The target is a MAE_28990/MAE_18760 family HEPN-like nuclease from Actinomycetes.

Target sequence: MKIRTQEELYDRIYDDLVWRRRELVLFNSQLDRVNSEFSRALLRGSVALLYAHWEGFIKNACHYYLCYLSTCDISFSQLIPELAALALRGKISEAIFAKKIAMRAELVRHIRDRAQERARIPNSRDTVITESNLSYAVLTEILTSVGCDAERYADYADLIDDQLVNSRNKIAHGEYANIARTEWKELSSQVLWMMDDIATQLVNGAVERSYLTSSGLNG

Starting minibinder sequence: MLEEYVEKAQRFLANQFRRFLRNVKNLEDFDEFEREFEEDFWEFVEDFLKELDDDDFDEVDEIFYFFYREARRFFFKLFRKRRRLR

Structure prediction before any mutation:
Amino acid sequence: MKIRTQEELYDRIYDDLVWRRRELVLFNSQLDRVNSEFSRALLRGSVALLYAHWEGFIKNACHYYLCYLSTCDISFSQLIPELAALALRGKISEAIFAKKIAMRAELVRHIRDRAQERARIPNSRDTVITESNLSYAVLTEILTSVGCDAERYADYADLIDDQLVNSRNKIAHGEYANIARTEWKELSSQVLWMMDDIATQLVNGAVERSYLTSSGLNG
Amino acid sequence: MLEEYVEKAQRFLANQFRRFLRNVKNLEDFDEFEREFEEDFWEFVEDFLKELDDDDFDEVDEIFYFFYREARRFFFKLFRKRRRLR
């Protein structure tokens, strides 16, 4: 997929976010309209639904951002190190696992000699790896790899790991007992806030060209 | 009922447009505008959802989705146009 303008990027990211928020708003409205037994049944599944939106949005939004960057004519020397590393991921992997110094020397020569060549930023959906376990640590790796600030969510680490990811895992094993309606509404609100804040970071990255170094911005 | 809802949504969006013109000069202002829009819009929707009959729910849901999506697109495009003139 190719995303060629900032408007297209914005549309793709927020089209993905808005249907997820809409679904959760509709779900919340139904919780208020049903008896307590049915409400408890819905609440047992609600965290799994919320997790699905969390993982799905982060994966898609970061993928759209990489699709946008992949259409930009950007050299390795113009990119911030995080994105340059992503573009060199194959050569870095080869250098780590190689038994021969020649493969490692090739990486060094590439960095030294081919800095002015266009970086091929990966735009496959497989580039963003959640492993169906989008914990705070995994989130940090993903956001850092696309040039976003994961420290903004450091205070949410326990919420992500315990209330969202671990609870989803318990539901998969049939062990999740109950979550109170107010607890679920608070959890969903905080997760949606993070998703929207991440959307903001990605769009602002495109608008401000924060994927470029200082020399890239001057060129 | 549907006509009443659309009229209220149009008034809501007109108020948001006036806020945009008044307050948004740079990217930081735009980000703040979007956060406030997000909070105001979901509060607006929640107020309507509390008072709906089940028969109206699907129609209101479509209007909600339409206005939210189109409003965000509109304000981002408008911000981009104003930024280019600087």

All structures and changes in binding described here are predictions, not measurements.

## Variant 1: Trp42→Phe

For the binder's Trp42→Phe variant, the predicted affinity declines. In the starting design, Trp42 on helix 2 lies against target Arg21 and Val25. With the smaller ring there, the binder cannot be placed reliably on the target, so no new contacts are available to explain the decline. The starting sequence remains the working design.

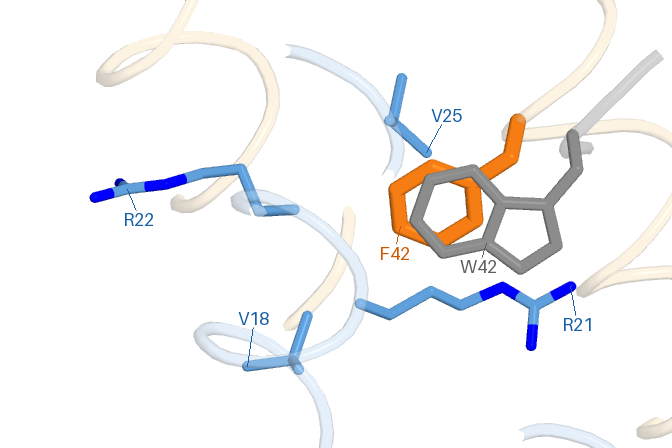
Trp42→Phe, with the old side chain in gray, the new one in orange, and target Val18, Arg21, Arg22 and Val25 in blue. Only one of the repeated predictions is pictured each time, with dashes for its possible hydrogen bonds; the text follows the consensus of the predictions, so the two can differ.

## Variant 2: Gln16→Phe, Trp42→Phe

As a result of Gln16→Phe and Trp42→Phe, predicted affinity is gained. Phe42 nestles among target Val18, Arg21, Arg22 and Val25, and binder Val45 and Glu46 also reach Val25.

Since Phe42 alone fares worse, the substitution at position 16 makes the difference. That helix 1 site has no stable target contact before or after, so it may act through the binder's own fold. Both substitutions enter the working design.

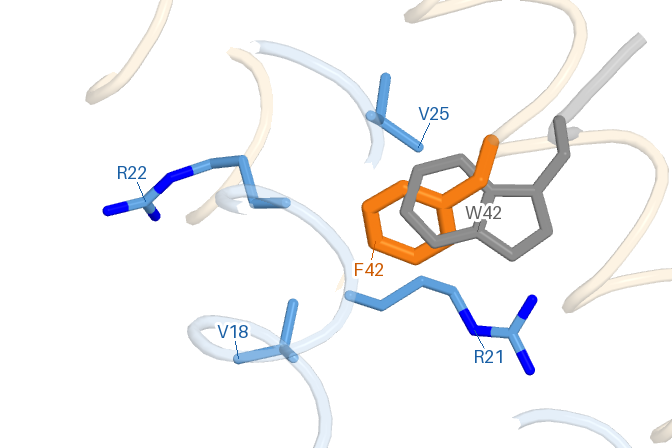
Trp42→Phe beside target Val18, Arg21, Arg22 and Val25.

## Variant 3: Asp31→Asn

Should Asp31→Asn be made, recognition of the target is predicted to improve. Either side chain at this helix 2 position touches target Thr200 and hydrogen-bonds to Asn204. The binder shifts, however: its Leu27 settles against target Asn204, Val207 and Glu208, while its Arg35 loses a salt bridge to target Asp197. A neutral amide may suit this acidic stretch of the target better than a carboxylate. Asn31 is kept.

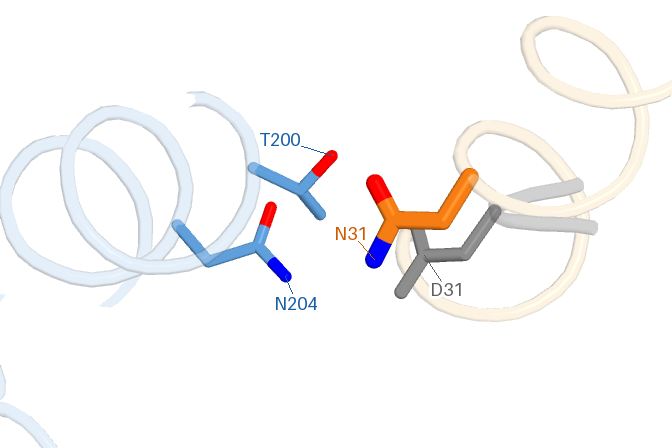
Asp31→Asn beside target Thr200 and Asn204.

## Variant 4: Phe42→Tyr, Lys50→Phe, Tyr68→Leu

Together, Phe42→Tyr, Lys50→Phe and Tyr68→Leu are expected to leave the binder holding the target much less tightly. Tyr42 keeps target Arg21 but loses Val25, Phe50 gives up a glancing contact with target Arg33, and Leu68 on helix 3 no longer reaches target Val18. Poorer coverage of the two valines is a plausible cause, though no substitution is isolated. None is kept.

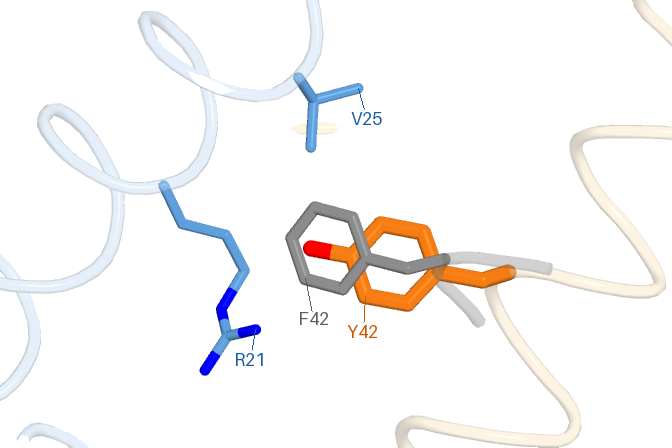
Phe42→Tyr beside target Arg21 and Val25.

## Variant 5: Arg69→Met, Arg73→Lys

Under Arg69→Met and Arg73→Lys, both on helix 3, computed affinity holds steady. Met69 trades a salt bridge with target Asp15 for contact along Tyr14, Asp15 and Val18. Lys73 still pairs with target Asp15 but now only touches Asp11. Added nonpolar contact may offset the lost charge pairs. The working design retains both arginines.

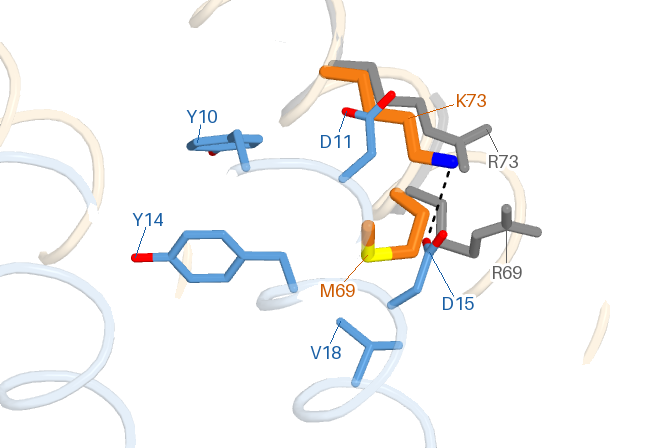
Arg69→Met and Arg73→Lys beside target Tyr10, Asp11, Tyr14, Asp15 and Val18.

## Variant 6: Glu38→Ser, Asp61→Glu, Arg83→Tyr

If you make Glu38→Ser, Asp61→Glu and Arg83→Tyr, predicted binding goes up. Ser38 on helix 2 gives up a salt bridge to target Arg21, but also removes a negative charge from beside target Asp196. On helix 3, Glu61 preserves the salt bridge to target Arg22, and Tyr83 loses a faint contact with target Val207 and Glu208. Relief of repulsion may help, but the contacts do not clearly explain the gain. All three are carried forward.

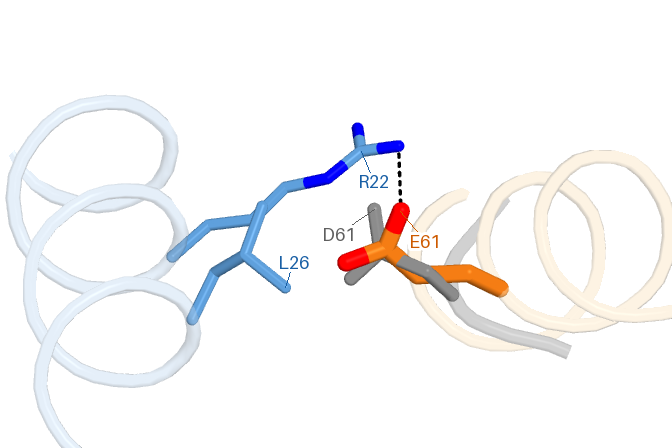
Asp61→Glu beside target Arg22 and Leu26.

## Variant 7: Asn31→His, Lys77→Pro

For the variant with Asn31→His and Lys77→Pro, modelled affinity declines sharply. In the working design, Asn31 hydrogen-bonds to target Asn204 and Lys77 rests against target Glu7, whereas the variant yields no dependable complex. Proline probably distorts helix 3, and the histidine ring may fit poorly where the amide sat. Both are discarded.

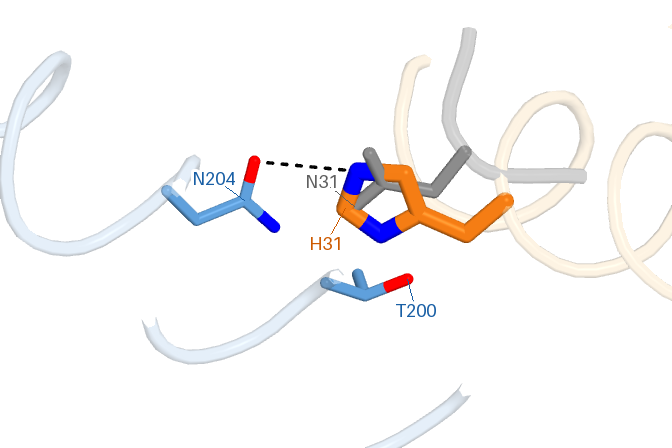
Asn31→His beside target Thr200 and Asn204.

## Variant 8: Asn31→His, Arg72→Glu, Leu85→Tyr

As a result of Asn31→His, Arg72→Glu and Leu85→Tyr, much predicted affinity is lost, and the binder's placement is again uncertain. Arg72 on helix 3 lies against target Tyr10 and Tyr14 and hydrogen-bonds to Tyr10. A glutamate would be shorter and would bring negative charge toward an acidic face. Leu85 has no lasting contact to lose. His31 is a suspect shared with variant 7, but neither variant isolates it. The working design is unchanged.

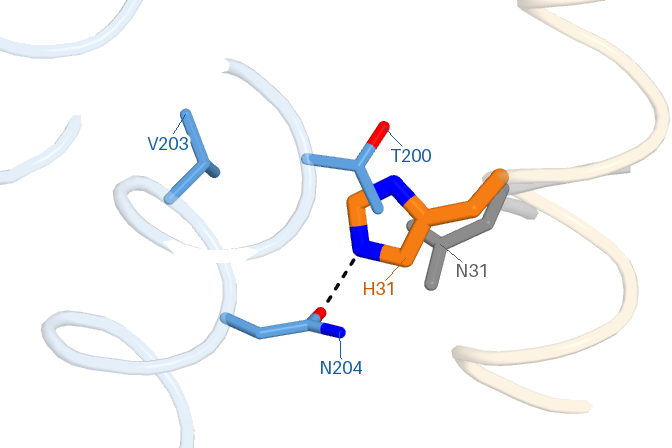
Asn31→His beside target Thr200, Val203 and Asn204.

## Variant 9: Leu27→Gln, Glu61→Trp

Leu27→Gln and Glu61→Trp are predicted to leave the binder attached far less tightly. On helix 2, Gln27 gains a hydrogen bond to target Asn204 but lets go of Val207 and Glu208. Trp61 still touches target Arg22 but cannot form the salt bridge. The new hydrogen bond apparently does not repay the loss of nonpolar contact and a charge pair. Neither substitution is kept.

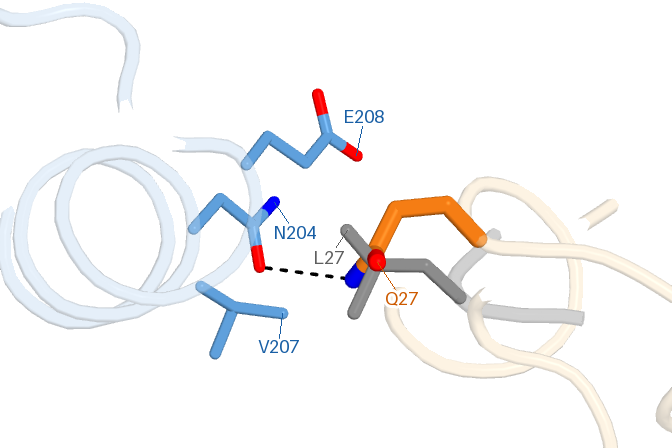
Leu27→Gln beside target Asn204, Val207 and Glu208.

## Variant 10: Arg35→Leu, Phe57→Asn, Arg80→Val

Under Arg35→Leu, Phe57→Asn and Arg80→Val, computed affinity goes down steeply. Leu35 loses a marginal contact with target Trp193 and Asp197. On helix 3, Asn57 no longer covers target Leu26, and Val80 lacks the arginine's hydrogen bond to target Gln6, only grazing Gln6 and Glu7. Uncovering the leucine may be costly, but the effects cannot be separated. All three are dropped.

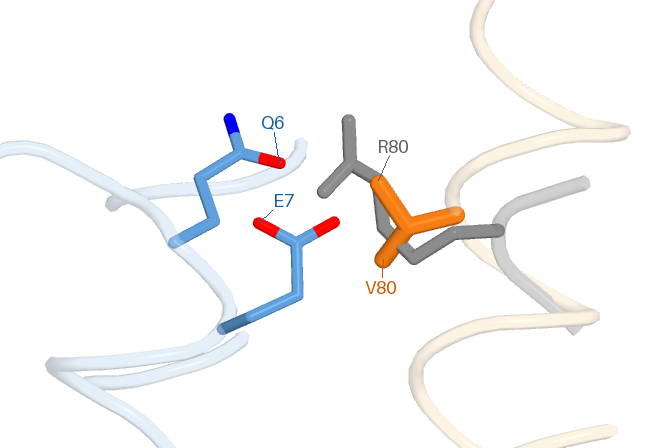
Arg80→Val beside target Gln6 and Glu7.

## Variant 11: Arg35→Ala, Lys77→Glu

If you make Arg35→Ala and Lys77→Glu, predicted binding falls a long way. Ala35 loses the light touch on target Trp193 and Asp197, and Glu77 leaves target Glu7. Elsewhere, binder Arg73 loses its salt bridge to target Asp15, and binder Glu46 approaches the like charge of target Asp32. Both substitutions remove positive charge opposite acidic residues, which may explain the drop. Neither is adopted.

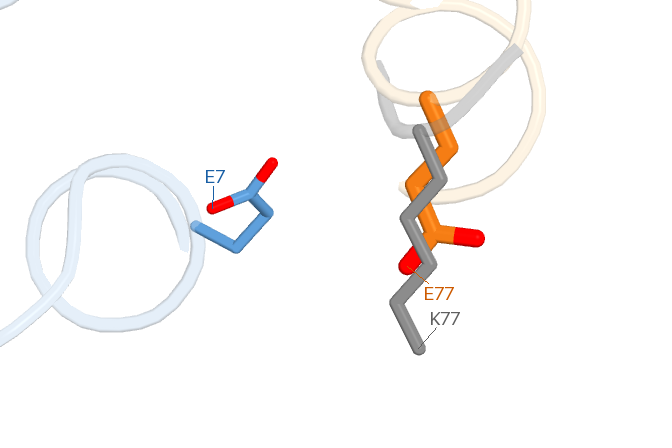
Lys77→Glu beside target Glu7.

## Variant 12: Glu62→Asp

For the Glu62→Asp variant, predicted affinity holds steady. Glu62 on helix 3 only brushes target Arg22, while Asp62 forms a salt bridge with it. Binder Glu61 already pairs with that arginine, so a second partner may add little. The working design keeps Glu62.

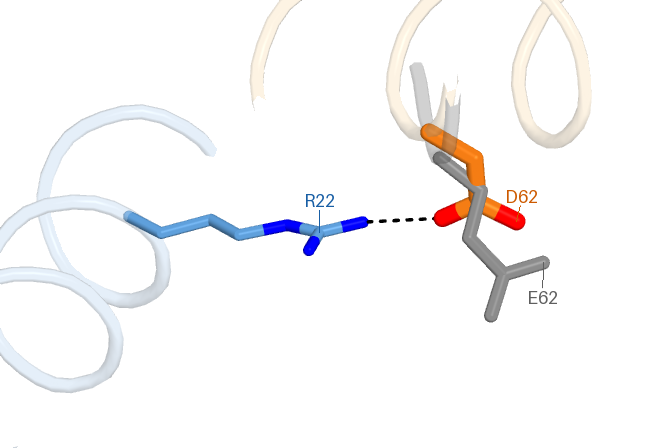
Glu62→Asp beside target Arg22.

## Variant 13: Leu27→Glu, Glu46→Ala

As a result of Leu27→Glu and Glu46→Ala, a great deal of computed affinity is lost, and no reliable binding arrangement emerges. Glu27 would put a carboxylate where leucine meets target Val207 and Glu208, probably a poor match for both. Ala46 on helix 2 removes a side chain that only skims target Val25 and Ser29. Position 27 is the likelier cause, though it is not tested alone. Both are discarded.

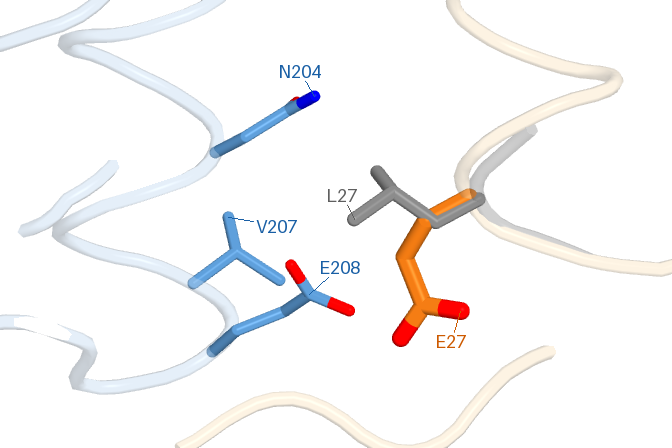
Leu27→Glu, laid onto the earlier design's pose, beside target Asn204, Val207 and Glu208.

## Variant 14: Glu39→Asp, Arg80→Met

Should Glu39→Asp and Arg80→Met be made, recognition of the target is expected to improve. Glu39 on helix 2 has no consistent partner, but Asp39 forms a salt bridge with target Arg21, the arginine that binder Glu38 once paired with. Met80 exchanges a hydrogen bond to target Gln6 for nonpolar contact with Val207. Binder Phe42 and Tyr65 also close onto target Val18, and binder Lys50 pairs with target Asp32, although binder Lys77 leaves target Glu7. Either substitution could drive the gain, and both are kept.

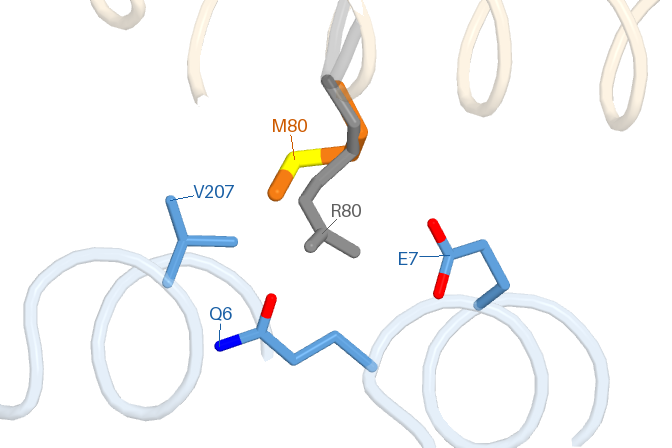
Arg80→Met beside target Gln6, Glu7 and Val207.

## Variant 15: Asn31→Gln, Val45→Trp

Asn31→Gln and Val45→Trp leave the binder with a much weaker predicted hold on the target. Gln31 retains the hydrogen bond to target Asn204. On helix 2, Val45 lightly touches target Val25, whereas Trp45 leans on target Arg22. Binder Phe42 loses target Val18, binder Arg69 its salt bridge to target Asp15, and binder Arg72 its packing against target Tyr10. These scattered losses suggest that the added bulk unseats the helices. Neither substitution is kept.

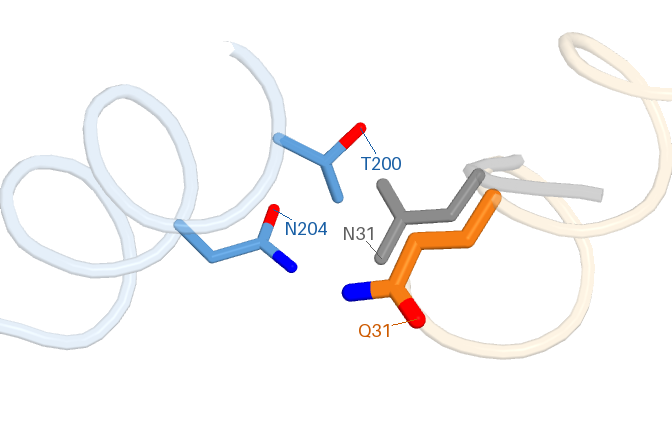
Asn31→Gln beside target Thr200 and Asn204.

## The resulting design

Variant 14 is the best overall and is predicted to bind far better than the start. It carries Gln16→Phe, Asp31→Asn, Glu38→Ser, Glu39→Asp, Trp42→Phe, Asp61→Glu, Arg80→Met and Arg83→Tyr.

Final sequence: MLEEYVEKAQRFLANFFRRFLRNVKNLEDFNEFEREFSDDFFEFVEDFLKELDDDDFDEVEEIFYFFYREARRFFFKLFMKRYRLR

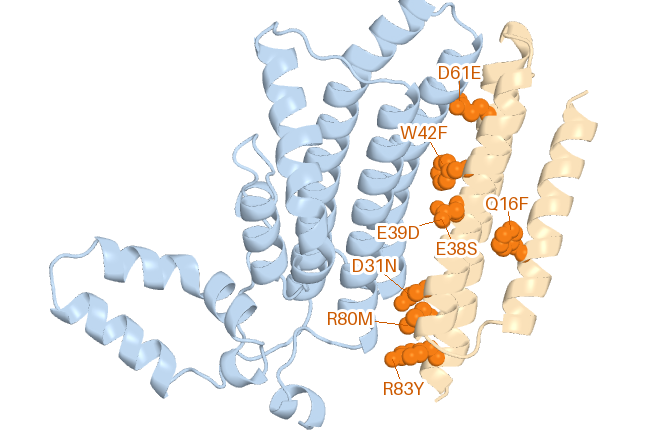
The whole final complex, with the target in pale blue, the binder in pale orange, and side chains that differ from the start as orange spheres.

## What this target wants

The predictions favor nonpolar side chains on binder helices 2 and 3 over the target's hydrophobic spots. Binder Phe42, Tyr65 and Tyr68 cover the patch around target Val18 and Val25, and binder Phe57 covers target Leu26. Binder Phe76 meets target Tyr10 and Val203, while binder Leu27, Met80 and Tyr83 gather around target Val207. Phe42 is favored only in the company of Phe16, away from the interface.

They also favor complementary charges: acids at binder positions 39, 54 and 61 for target Arg21, Arg33 and Arg22, and bases at 35, 50, 72 and 73 for the target's aspartates. Methionine at 69 is tolerated alongside lysine at 73. At 31, a small neutral amide facing target Asn204 is preferred.

Variants fare worse when they make position 27 or 57 polar, add bulk at 31 and 45, remove the acid at 61, reverse the charge at 72 or 77, put proline in helix 3, or uncover target Val18 and Val25. These warnings come from combined substitutions, so the cost of each alone is uncertain.